The target is the YbjN domain-containing protein from Streptomyces.

Target sequence: MPGSDLPSPDGLALSGQWQRLVSTWVARRDLPLEADAGSVSVRFDHPEARRKITLAFTTARKELLLVLITDDRYLTENQIALAAAAANAWNVERLAPMLSVCNLGGAGPAYLSGIRTLPLACALSRPAFHAMADRWLEEARELFTWCHREFRL

Starting binder: GDEDDERVRRQQREFTKALIRMAKLLQREGPPSERENVFLNTPQARRDYLIRRGEKSKNPKLRAMAKALRDGDYDAIEELNEEMAREEAARS

All structures and outcomes here are computed predictions rather than measurements, and real binding may differ.

## Mutant 1

Does L to M at binder position 50 raise, lower or preserve binding?

It is predicted to lower it sharply. L50, in the binder's second helix, rests against target A81, A84 and A85, whereas methionine leaves the binder with no reliable placement. This alanine patch may need leucine's compact, branched shape.

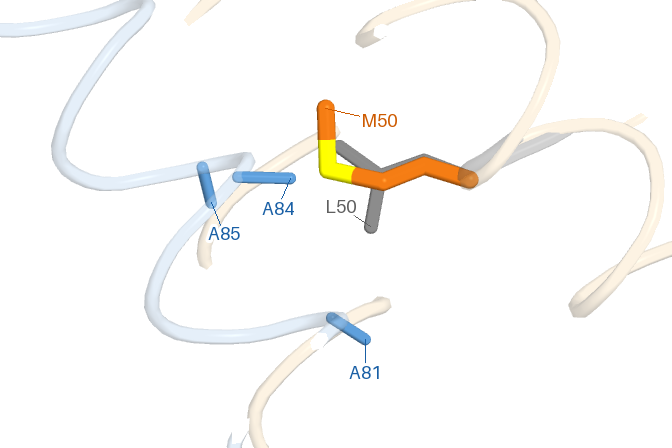
L to M at position 50, with the old side chain gray, the new one orange, and target A81, A84 and A85 blue. In every panel, a dashed line is a polar contact in that particular model; the discussion ignores those that don't recur across predictions.

## Mutant 2

What is the verdict on Q to E at position 12 together with E to I at position 36?

Beneficial, by prediction, and both changes are kept. Binder residue 12, in the first helix, still lies against target V92, while loop residue 36 goes from grazing target L104 and G105 to grazing only G105. Elsewhere, binder L19 meets target N88, binder N41 hydrogen-bonds to the backbone of target V101, and binder R35 loses its salt bridge to target E77. Neither change can be credited alone.

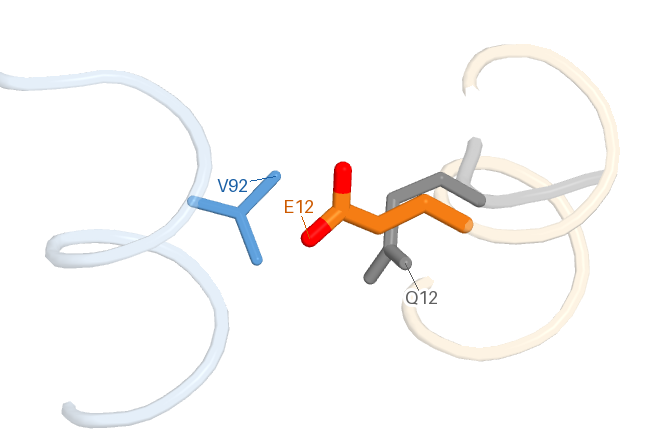
Q to E at position 12, beside target V92.

## Mutant 3

Does N to H at position 37 improve recognition of the target?

No, predicted recognition is about the same, so N37 stays. In this binder loop, asparagine has no lasting target contact and histidine only brushes target G105, apparently too lightly to matter.

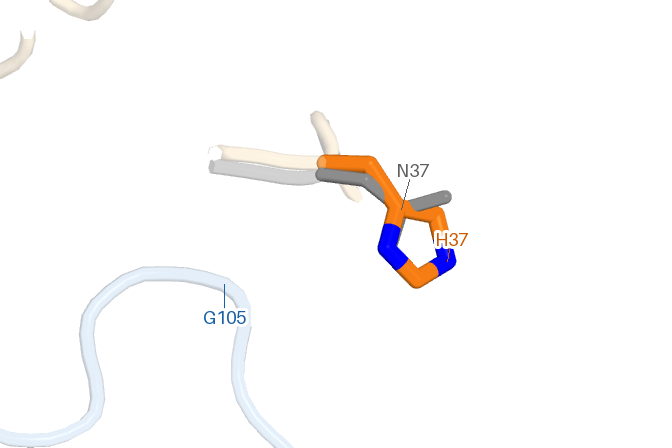
N to H at position 37, with target G105.

## Mutant 4

Is the mutant with R to L at position 46 worth synthesizing for tighter binding?

Yes, it is predicted to bind far better, and it becomes the best design so far. From the binder's second helix, arginine contacts target A84 and S100, while leucine contacts A84 and A87. A nonpolar side chain probably suits these alanines better than a charged one, which is costly to shield from water.

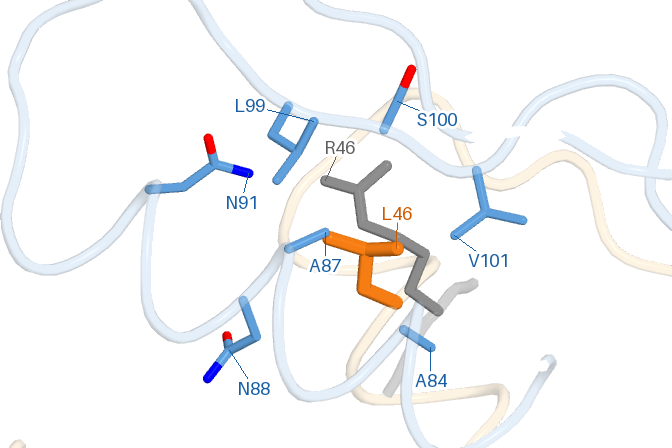
R to L at position 46, with target residues including A84, A87 and S100.

## Mutant 5

Does N to A at position 37 strengthen, weaken or preserve binding?

It greatly weakens predicted binding. Binder N37 now skims target G105, and alanine loses that touch. So faint a contact hardly explains the result. Since histidine is tolerated in mutant 3, the loop may need a polar or larger side chain here.

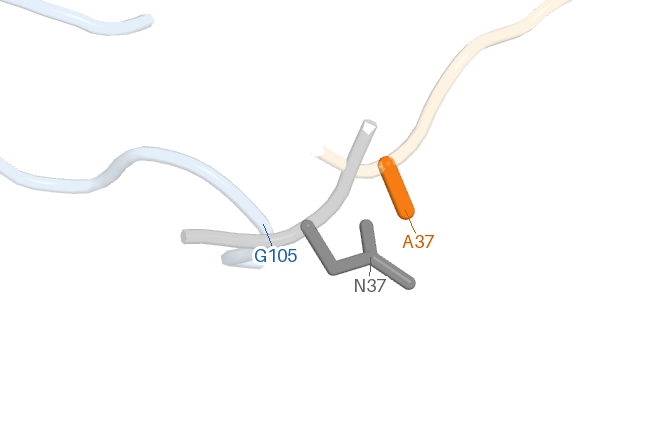
N to A at position 37, with target G105.

## Mutant 6

What is the verdict on R to K at position 35?

Neutral in the prediction, so R35 remains. This binder loop arginine only grazes target G105, while lysine settles against target E77. Binder Q27 gains a backbone hydrogen bond to target N88's helix at N78, but binder R47 loses its packing against target N88. Both side chains are long and positive, which may make them interchangeable.

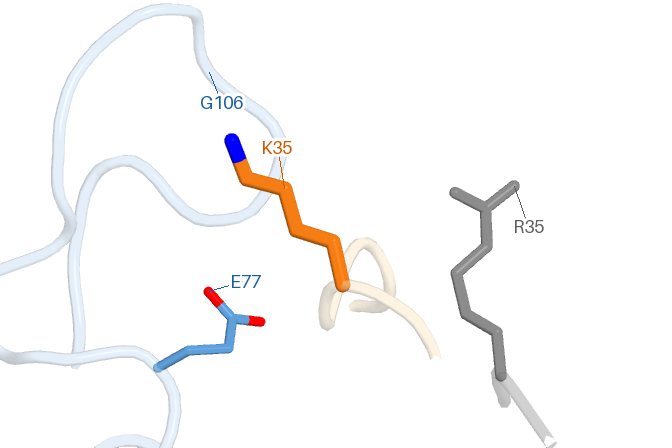
R to K at position 35, with target E77 and G106 and the old binder overlaid on the new pose.

## Mutant 7

Does P to H at position 31 confer better recognition of the target?

No, modelled recognition worsens. Binder P31, in the loop, leans on target E77. Histidine keeps that contact and adds a hydrogen bond, and binder Y49 reaches target A84. These gains do not explain the decline; perhaps proline's rigidity helps shape the loop.

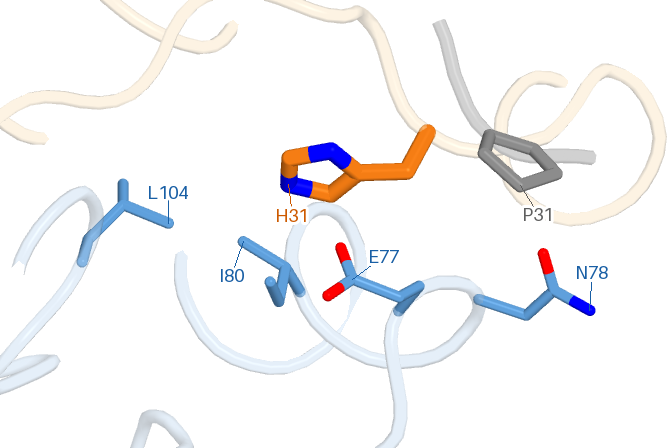
P to H at position 31, with target E77, N78, I80 and L104.

## Mutant 8

Is L to K at position 46 worth making if the goal is tighter binding?

No, it is expected to bind far worse. Binder L46 covers target A84 and A87, and with lysine no dependable complex emerges. Like the earlier arginine, lysine probably brings charge to a surface that favors a nonpolar partner.

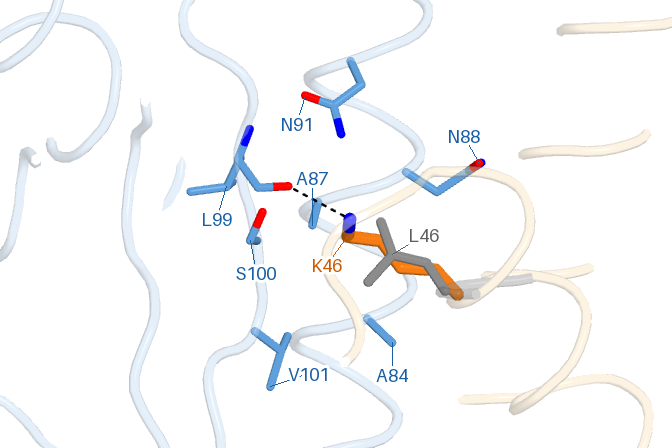
L to K at position 46, with target residues including A84 and A87.

## Mutant 9

Does R to F at position 35 raise, lower or preserve binding?

It lowers computed binding greatly. Binder R35 has only a glancing contact with target G105, yet phenylalanine leaves the binder's placement uncertain. Given that lysine is tolerated, this loop site may favor a flexible, positive side chain.

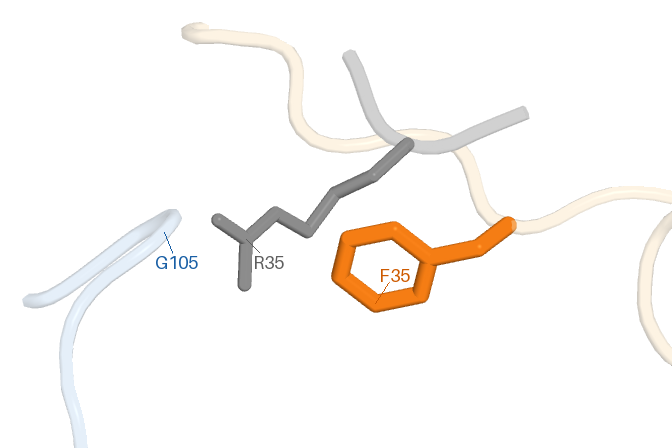
R to F at position 35, with target G105.

## Mutant 10

What is the verdict on R to V at position 35?

Strongly detrimental, as modelled. Valine loses arginine's light touch on target G105 and finds no stable replacement. Both nonpolar substitutions fare badly, which supports a role for length or charge that the contacts alone do not reveal.

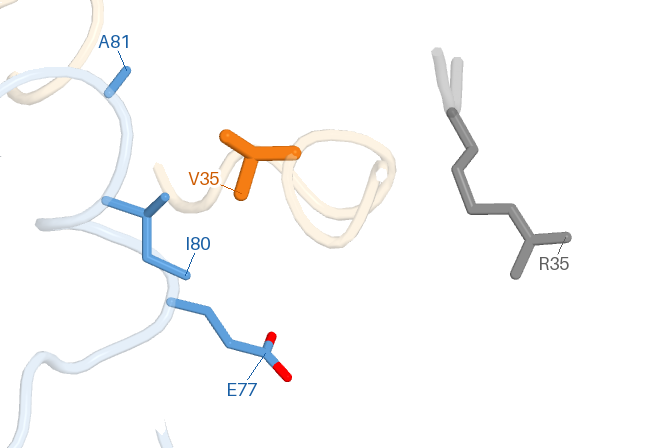
R to V at position 35, with target E77, I80 and A81 and the old binder overlaid on the new pose.

## Mutant 11

Does R to L at position 47 improve recognition of the target?

No, predicted recognition becomes much worse. R47, in the binder's second helix, lies against target N88 and hydrogen-bonds to it, and leucine does neither. Binder L46 also trades target A87 for S100, while binder R35 regains its salt bridge to target E77. Losing the polar partner for N88 is the likely cost.

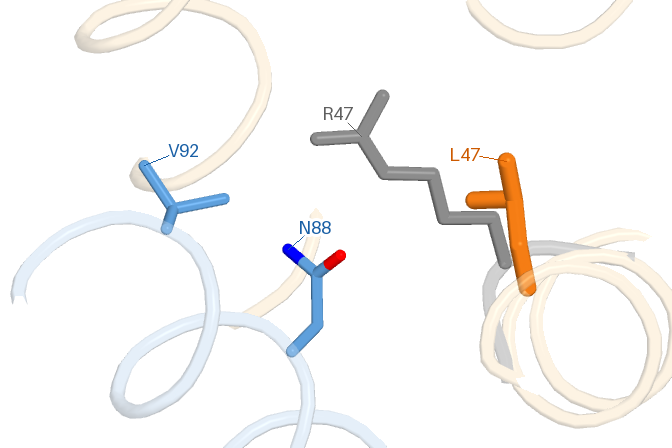
R to L at position 47, with target N88 and V92.

## Mutant 12

Is G to L at position 30 worth synthesizing for a tighter binder?

No, predicted binding is far weaker. G30, in the binder's loop, just reaches target N78, and the leucine mutant has no convincing bound arrangement. Glycine may allow a backbone turn or a close approach that leucine cannot.

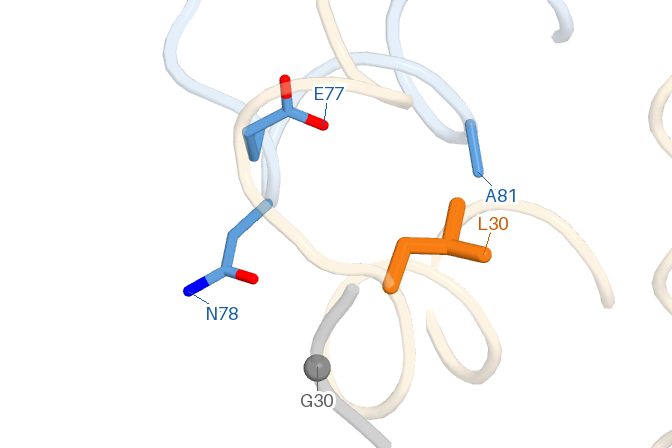
G to L at position 30, overlaid on the earlier pose, with target E77, N78 and A81.

## Mutant 13

Does L to E at position 50 increase, reduce or maintain binding?

It is predicted to reduce it severely. Binder L50 sits on target A81, A84 and A85, and glutamate yields no trustworthy placement. Alanine methyl groups cannot offset a buried charge. Taken with the methionine result, this suggests that both shape and nonpolarity matter.

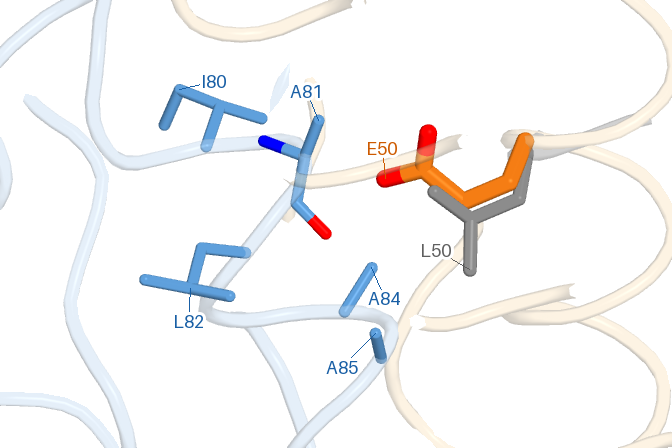
L to E at position 50, overlaid on the earlier pose, with target residues including A81, A84 and A85.

## Mutant 14

What is the verdict on T to S at position 16?

Highly detrimental, by prediction. In the binder's first helix, serine keeps threonine's contact with target A89 and adds a hydrogen bond to target N88, but the binder shifts. Binder L19 and L26 leave target N88 and A81, respectively, as binder I20 meets target A85 and contacts around target N78 rearrange. Threonine's extra methyl group may keep the helix seated.

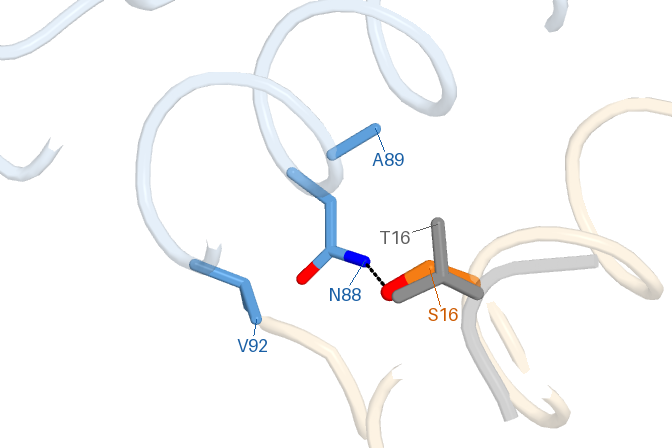
T to S at position 16, with target N88, A89 and V92.

## Mutant 15

Does Y to F at position 49 confer improved recognition of the target?

No, computed recognition falls steeply. Y49, in the binder's second helix, contacts target I80 and L104, while phenylalanine keeps I80 but swaps L104 for A84. The hydroxyl may help position the ring between the target's helix and loop.

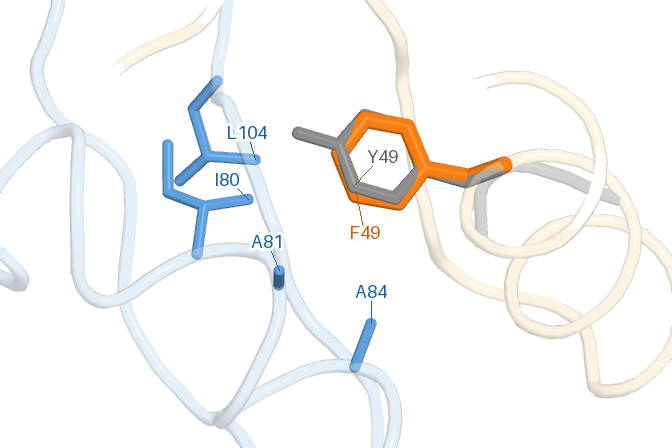
Y to F at position 49, with target I80, A81, A84 and L104.

## Mutant 16

Is L to Q at position 40 worth making for tighter binding?

Likely yes: predicted binding improves, and this becomes the best design so far. L40, in the binder's loop, touches target V101 and L104 and shares a backbone hydrogen bond with V101. Glutamine holds no persistent target contact, while binder R35 now rests on target A107. The contacts do not readily explain the gain; a polar residue may let the loop settle more favorably.

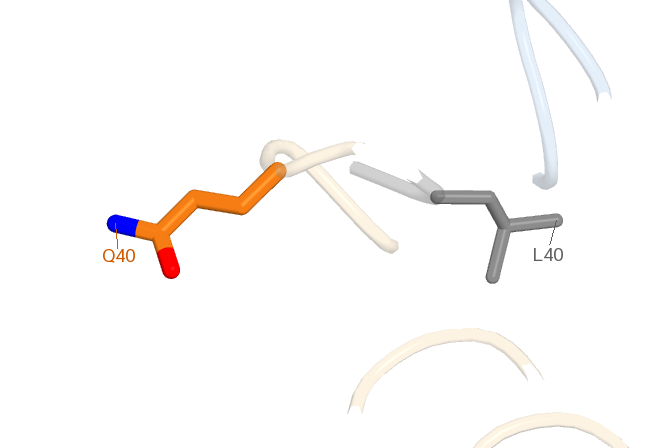
L to Q at position 40, with the old binder overlaid on the new pose and no target residue near enough to draw.

## Mutant 17

Do R to E at position 7 and A to G at position 23 together raise, lower or preserve binding?

They lower predicted binding greatly. Binder residue 7 has no steady partner on the target either way. A23, in the binder's first helix, nestles against target A81 and L82, whereas glycine only skims these and A85. Binder Q27 and N41 gain contacts with target L82 and S100, respectively, and binder R35 leaves target A107. Glycine may loosen the fit or the helix, but the charge reversal could also contribute.

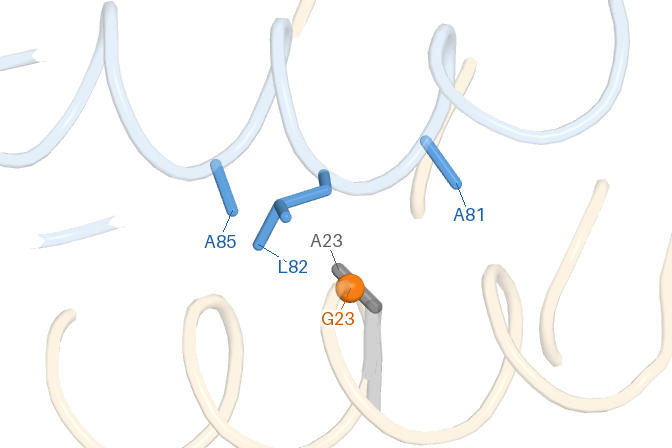
A to G at position 23, with target A81, L82 and A85.

## What the target favors

The best design overall carries Q to E at position 12, E to I at position 36, L to Q at position 40 and R to L at position 46. It is predicted to bind far better than the start, with a confidently modelled interface.

Final binder: GDEDDERVRRQEREFTKALIRMAKLLQREGPPSERINVFQNTPQALRDYLIRRGEKSKNPKLRAMAKALRDGDYDAIEELNEEMAREEAARS

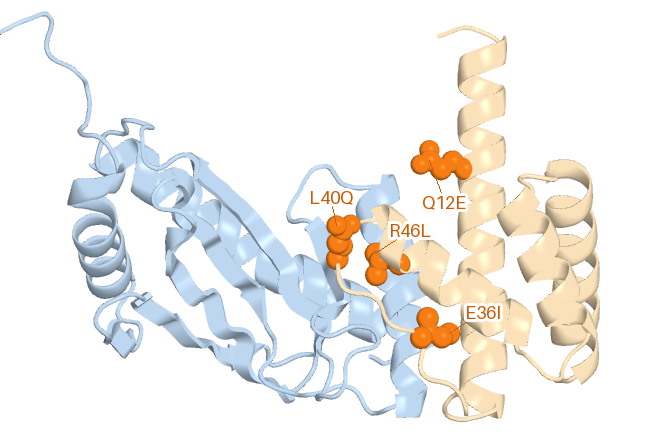
The final complex, with the target pale blue, the binder pale orange and the changed side chains as orange spheres.

The predictions favor a close nonpolar fit over target A81, A84, A85 and A87, supplied by leucines at binder positions 46 and 50. Around these, they favor binder R47 for hydrogen bonding to target N88, binder Y49 for spanning target I80 and L104, and binder T16 against target A89. Binder A23 probably helps too, though it is never changed alone.

In the binder's loop, the predictions prefer glycine at 30, proline at 31, arginine or lysine at 35, asparagine or histidine at 37, and glutamine over leucine at 40. They disfavor charge on the target's alanine patch and nonpolar replacements at binder positions 35 and 47. Even conservative changes at binder positions 16, 49 and 50 carry a large predicted cost.